# Reshaping a nanobody against a DUF493 protein

The nanobody covers a largely helical surface of a DUF493 domain-containing protein from Spirochaetota, where hydrophobic side chains lie among charged and polar ones.

Target sequence: MIPGLTSDTIEFPVSYTLKVIMETSKGDENNINFITEVLIAMNIPFSNWSKKKSGEGKYTSYSVDITVETLIILRLLYTEIKANPDVKFAI

Starting nanobody: QVQLVETGGGLVQPGGSLKLSCAASGSVSSINLMGWYRQAPGKQRELVATMLSSGGSESEDSVKGRFTISRDNAKNTVYLQMNSLKPEDTAVYYCNARNRYSPNERYWGQGTQVTVSS

This is the structural model for those sequences.
């Protein structure tokens, strides 16, 4: 995530690593499927998944490389990701 | 195949309002993202607003507070309510729909002219 962004500071298309921090309890398959379905719904190409558990294991950070065509789609992506109550942060 | 038909364009004075409609027909079950683009003379087509079938939506900063996208999933129809129109909103407005599983399949309407002029 690139917090505090304005359209004046980013050239589109933009490629970067999306990081989504989620509650571990639902399991990796469930959590990755959620993120994947959001990306597919918006036609956002993605590759190179990785994951890392947070300190006490309550949260898992999922990382995936994405390319987003416009600021409008970028904002919609984060709104949809954050709408899931199991998501702690998306960056 | 998906067909998109836009209606609602026209000539209005600055400060006026129009409501655009776009009805989708054909193989509509895989369409998730629908939206509105516009193209002014000599400019590139730009995304104005977009909406998921689940209800999430987003719009261009220059139209926030003035334009509202909405959708009737039962009718496979997306709307753009345009208020407080300015001359710079003058453009051909195009409806767009995208297939969830075939991202290169983008469907376009014929376009509807919106002209804001005194």
């Amino acid at each position: 995530m690139i917090p505090g962004l304005t359209s004046d500071t980013i050239e589109f298309p933009v490629s970067y690593t999306l990081k989504v921090i989620m509650e571990t309890s639902k399991g990796d398959e469930n959590n990755i499927n959620f993120i994947t379905e959001v990306l597919i719904a918006m036609n956002i190409p993605f590759s190179n998944w990785s994951k890392k558990k947070s300190g006490e294991g309550k949260y898992t950070s999922y990382s995936v490389d994405i390319t987003v065509e416009t600021l409008i789609i970028l904002r919609l992506l984060y709104t949809e990701i954050k709408a899931n109550p199991d998501v702690k942060f998306a960056i | 195949q998906v067909q998109l038909v836009e209606t609602g364009g026209g000539l209005v004075q600055p400060g006026g309002s129009l409501k655009l409609s776009c009805a989708a027909s054909g193989s509509v079950s895989s369409i998730n993202l629908m939206g509105w683009y516009r193209q002014a003379p000599g400019k590139q087509r730009e995304l104005v607003a977009t909406m998921l079938s689940s209800g999430g939506s987003e719009s261009e900063d220059s139209v926030k507070g003035r334009f509202t996208i909405s959708r009737d999933n039962a009718k496979n129809t997306v709307y753009l309510q345009m208020n407080s129109l300015k001359p710079e909103d003058t453009a051909v407005y195009y409806c767009n729909a995208r297939n969830r599983y075939s991202p290169n399949e983008r469907y376009w309407g014929q376009g509807t002219q919106v002209t804001v002029s005194s």

None of these nanobodies has been made or assayed, so all structures and binding effects are predictions. Residues are numbered sequentially along each chain, without an antibody numbering scheme. Each round modifies the template, the best design so far, and is compared with it.

## Round 1

What does L to S at position 52 do?

The substitution is computed to be strongly unfavorable. In CDR2, L52 rests against the target's A41, M42, L76 and E80, whereas the serine variant has no reliable binding pose. A small polar side chain probably leaves this mostly hydrophobic patch uncovered.

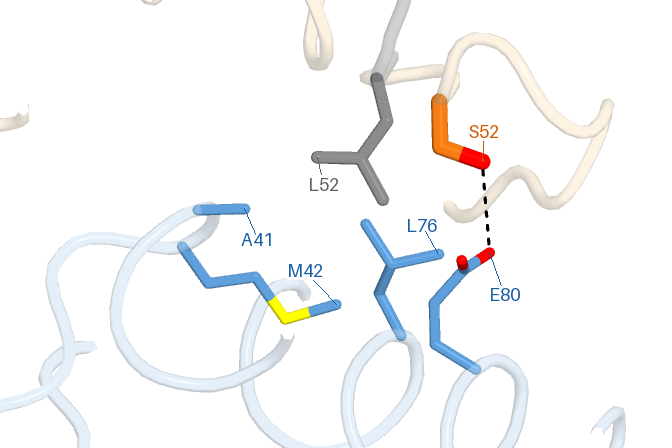
L to S at position 52, with the old side chain gray, the new one orange, and target A41, M42, L76 and E80 blue. Throughout, dashed lines are the polar contacts of just the one model drawn; the text counts only contacts that most of the models share.

## Round 2

How does R to G at position 98 fare?

By the model, this variant is much more likely to bind, and it becomes the template. In CDR3, R98 lies against target N43 and forms a salt bridge with E69, while glycine only grazes N43. The binder's R106 also loses its bridge to E69, and P103 stops packing against N43. These losses do not explain the gain, though glycine may let the loop settle more comfortably.

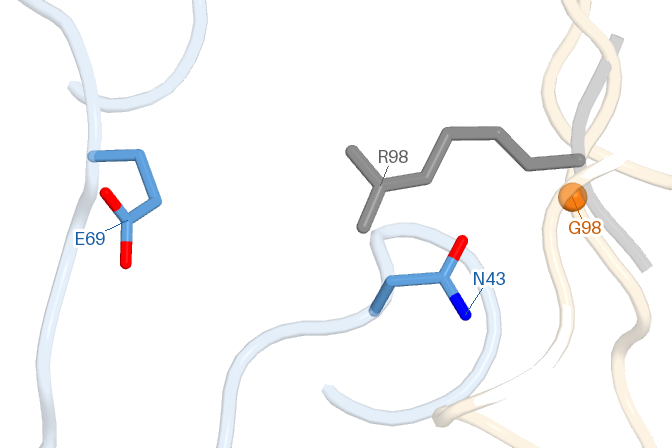
R to G at position 98, near target N43 and E69.

## Round 3

What follows from L to R at position 52?

Binding becomes much less likely in the model. Leucine's packing around target M42 and L76 gives way to an uncertain placement of the nanobody. Arginine offers length, but its charge presumably suits this patch poorly, even with target E80 nearby.

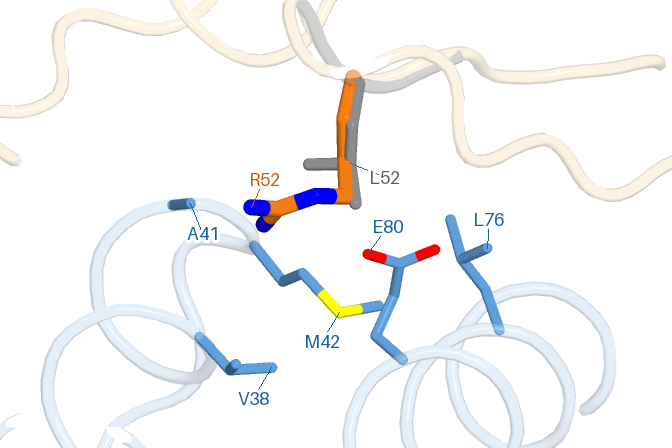
L to R at position 52, overlaid on the template's pose beside target A41, M42, L76 and E80.

## Round 4

What about L to F at position 52, S to F at 54 and P to Y at 103?

Together they are computed to be highly unfavorable. F52 keeps leucine's partners except target A41, and F54 loses serine's faint touch on target E80. In CDR3, Y103 trades a backbone hydrogen bond to target N43 for packing against N43, I44 and P45. The binder's N32 also leaves target A41, and R100 loses its salt bridge to target E37. The added bulk may shift the interface, but no single substitution can be blamed.

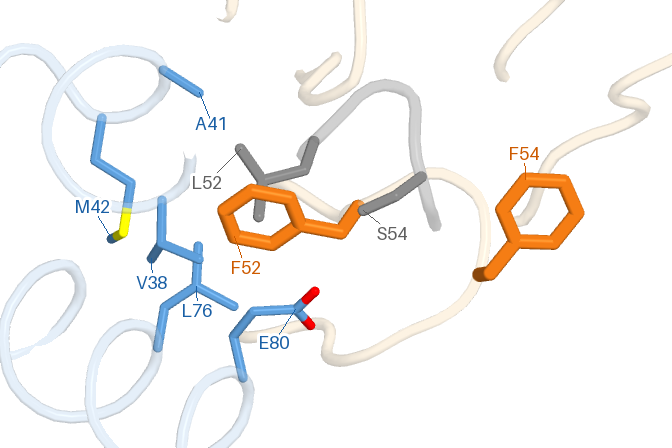
L to F at position 52 and S to F at 54, near target A41, M42, L76 and E80.

## Round 5

Does N to I at position 32 matter?

The model rates this variant far less likely to bind. Either CDR1 side chain sits against target A41, so the contacts leave the result unexplained. Isoleucine's branched, nonpolar shape may fit the loop poorly.

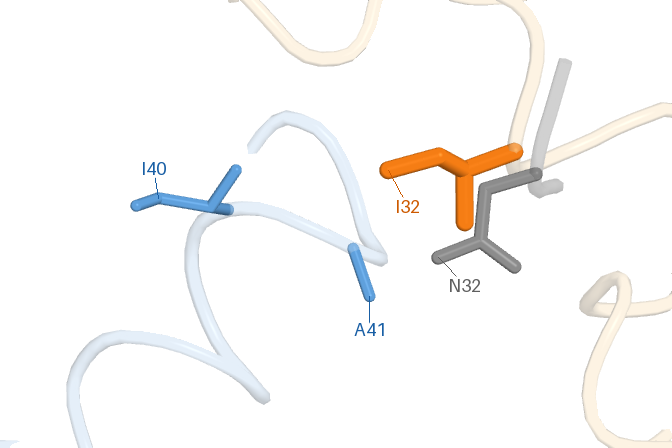
N to I at position 32, beside target I40 and A41.

## Round 6

What comes of L to N at position 33, S to Q at 54 and E to K at 58?

The computed effect is strongly unfavorable. In the template, L33 meets target M42, S54 brushes E80, and E58 lies against I72 and R75. The variant has no dependable pose. Added polarity beside M42 and a positive charge beside R75 are both plausible causes.

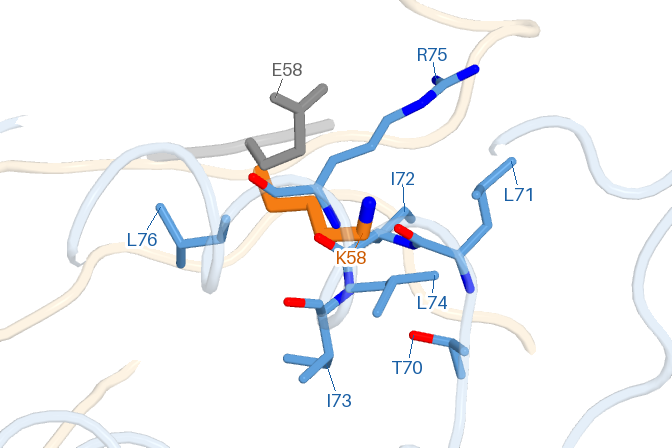
E to K at position 58, overlaid on the template's pose near target I72, R75 and L76.

## Round 7

How do L to I at position 33, G to V at 56 and S to L at 57 combine?

This design is less likely to bind, by the model. I33 still meets target M42, V56 rests on target E80 where glycine only grazed L76 and E80, and position 57 stays at the fringe of L76. The binder's N32 gains a hydrogen bond to the target's I40 backbone, and P103 reaches target P45, but E58 loses target R75. Extra contacts need not mean a better fit.

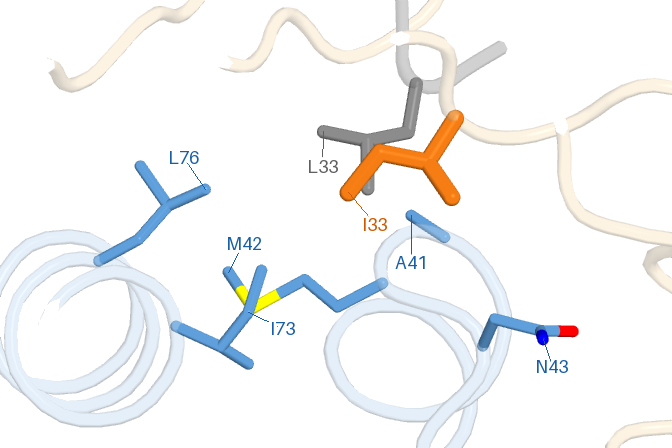
L to I at position 33, near target A41, M42 and L76.

## Round 8

What is the effect of L to E at position 33?

It is computed to be very unfavorable. L33 covers target M42, and with glutamate the nanobody cannot be placed reliably. Burying a charge against methionine is probably costly.

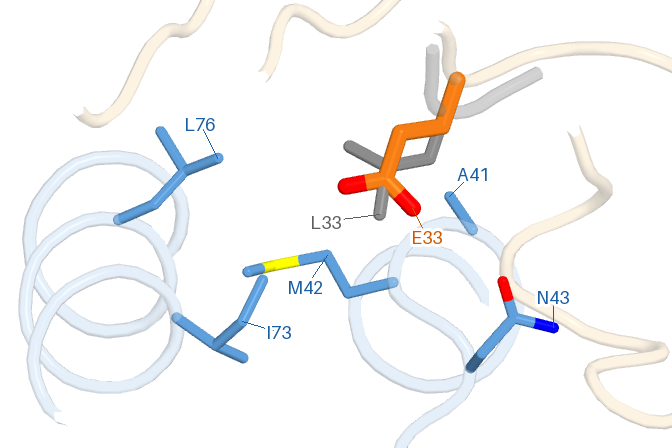
L to E at position 33, overlaid on the template's pose near target A41, M42 and L76.

## Round 9

Where do L to F at position 52, N to S at 99 and R to Y at 100 lead?

Modelled binding is much less likely. The template has L52 on the hydrophobic patch, N99 just touching target N43, and R100 paired with target E37. No convincing pose emerges for the variant. Phenylalanine at 52 now features in two poor combinations, which casts suspicion on it without isolating it.

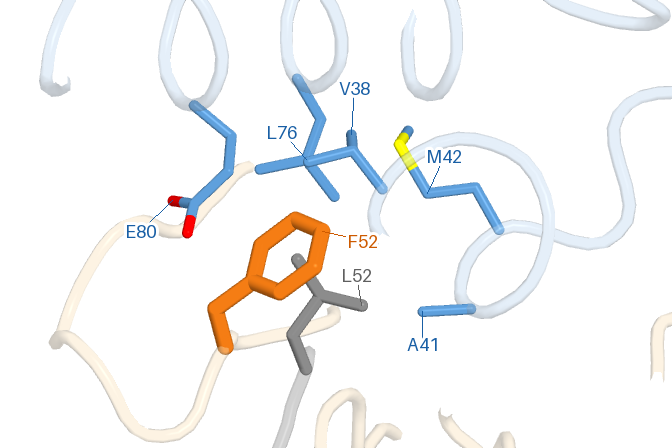
L to F at position 52, beside target A41, M42, L76 and E80.

## Round 10

What happens with E to Y at position 58?

This substitution is computed to be sharply unfavorable. E58, in CDR2, lies along target I72 and R75, and tyrosine leaves the pose unresolved. The acid may complement R75 in a way that a bulky neutral ring cannot.

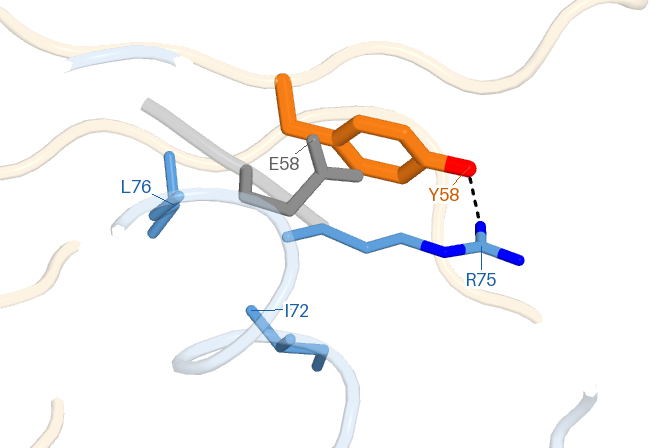
E to Y at position 58, near target I72, R75 and L76.

## Round 11

What results from N to D at position 32, L to F at 33 and R to H at 100?

The variant is far less likely to bind, according to the model. The original residues meet target A41, M42 and E37 respectively, but their replacements yield no trustworthy pose. New charge or crowding in CDR1 could be responsible, although the effects cannot be separated.

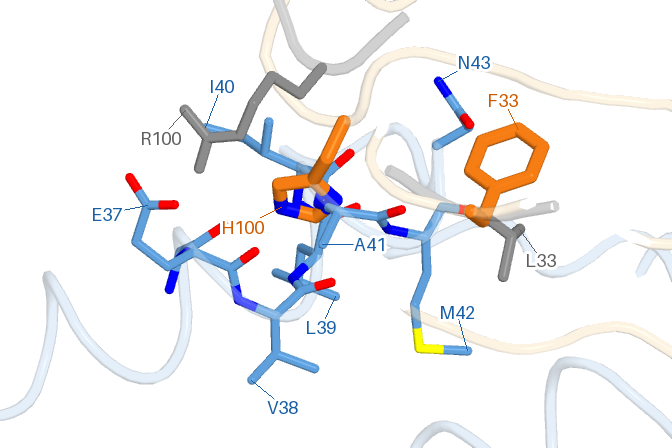
R to H at position 100 and L to F at 33, overlaid on the template's pose near target E37, I40, A41 and M42.

## Round 12

How does N to S at position 32 pair with L to I at 33?

The pair is computed to be favorable, and both enter the template. S32 keeps the contact with target A41. I33 still covers target M42 and adds a hydrogen bond between its backbone and that of A41. Since that bond uses no side chain, the pair may help by adjusting how CDR1 sits.

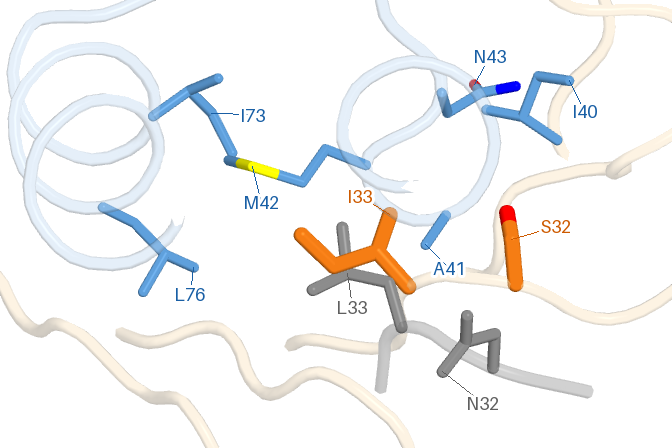
N to S at position 32 and L to I at 33, beside target I40, A41 and M42.

## Round 13

What do S to G at position 32 and R to N at 100 bring?

They make binding less likely in the model. G32 only skims target A41, where serine fits closely. N100 retains arginine's contact with target I40 but lacks its salt bridge to E37. Either loss might contribute, as might a looser CDR1.

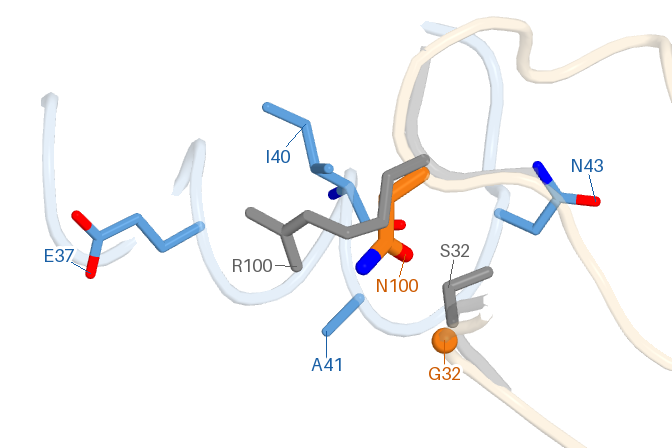
S to G at position 32 and R to N at 100, near target E37, I40 and A41.

## Round 14

What about E to Y at position 58 with G to R at 98?

The combination is computed to be strongly unfavorable. In this template E58 meets target I72, R75 and L76, and G98 grazes target N43. The variant's placement is uncertain. This agrees with rounds 2 and 10, where glycine at 98 and glutamate at 58 are each preferred.

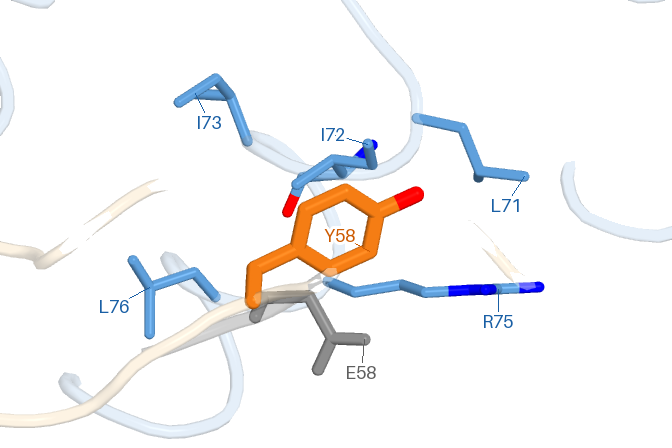
E to Y at position 58, overlaid on the template's pose beside target I72, R75 and L76.

## Round 15

How do G to T at position 98 and R to N at 100 fare?

By the model, binding is much less likely. G98 lightly touches target N43 and R100 engages target E37 and I40, while the variant finds no clear pose. Round 13 also includes N100 and suffers less, hinting that a side chain at 98 is poorly tolerated.

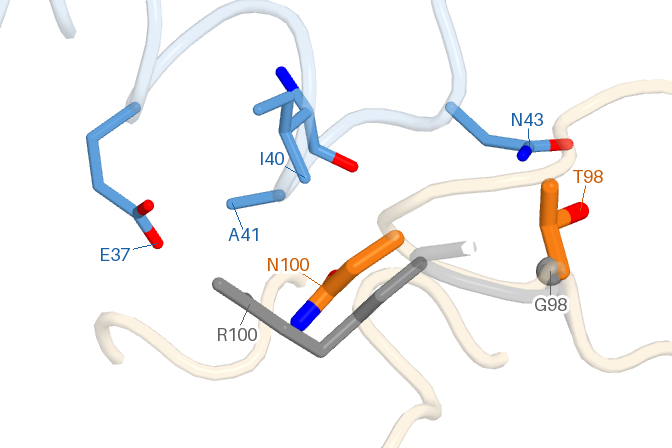
G to T at position 98 and R to N at 100, overlaid on the template's pose near target E37, I40 and N43.

## Round 16

What comes of S to N at position 32, I to L at 33 and R to V at 100?

The set is computed to be favorable and is carried forward. N32 and L33 preserve the contacts with target A41 and M42, including the backbone hydrogen bond. V100 gives up the salt bridge to target E37 but stays against I40, and the binder's R106 loses a hydrogen bond to target N43. With CDR1 restored, only V100 distinguishes this design from the round 2 template, suggesting that a compact hydrophobic side chain suits I40.

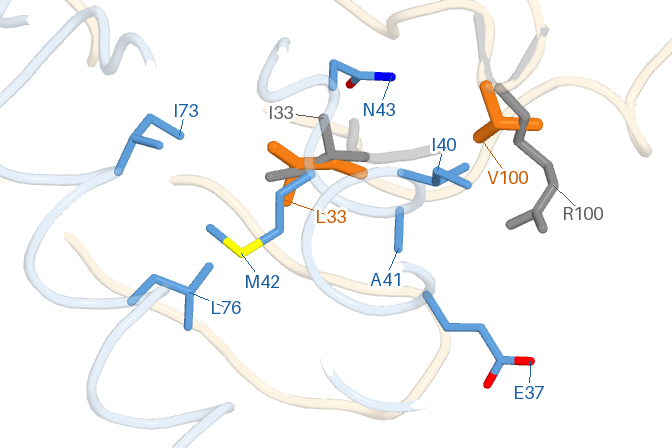
I to L at position 33 and R to V at 100, near target E37, I40, A41 and M42.

## Which design comes out best?

The round 16 design does, and the model finds it much more likely to bind than the start. Its net substitutions are R to G at position 98 and R to V at position 100.

Final sequence: QVQLVETGGGLVQPGGSLKLSCAASGSVSSINLMGWYRQAPGKQRELVATMLSSGGSESEDSVKGRFTISRDNAKNTVYLQMNSLKPEDTAVYYCNAGNVYSPNERYWGQGTQVTVSS

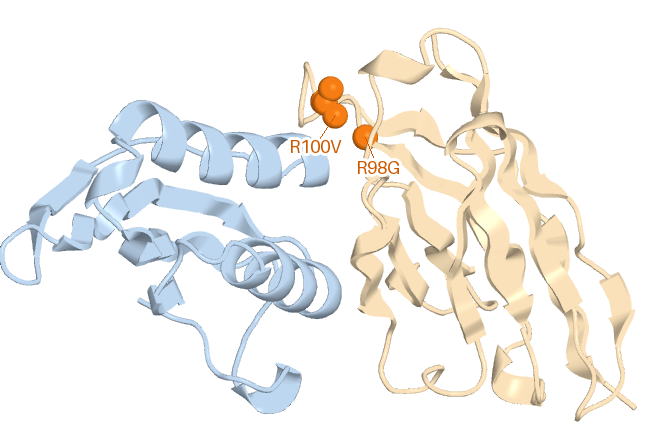
The final complex, with the target pale blue, the binder pale orange, and the changed positions 98 and 100 as orange spheres.

## What does this target want from a binder?

The predictions favor aliphatic side chains over the target's hydrophobic surface: leucine at binder position 52 against A41, M42 and L76, leucine or isoleucine at 33 against M42, and valine at 100 against I40. They also favor asparagine or serine at 32 and glycine at 98. In the final model, the backbones of L33 and G98 form hydrogen bonds to target A41 and N43 respectively.

Beside target I72 and R75, glutamate is preferred at binder position 58. The framework contributes too, with L47 against target I72 and I73, E60 against I72, and D61 in a salt bridge with R75, although no round varies these positions.

The predictions argue against polar or charged replacements for L52, an acid at 33, isoleucine at 32, tyrosine at 58 and bulk at 98. Salt bridges to target E37 and E69 appear dispensable, so a close hydrophobic fit is expected to matter more than pairing those charges.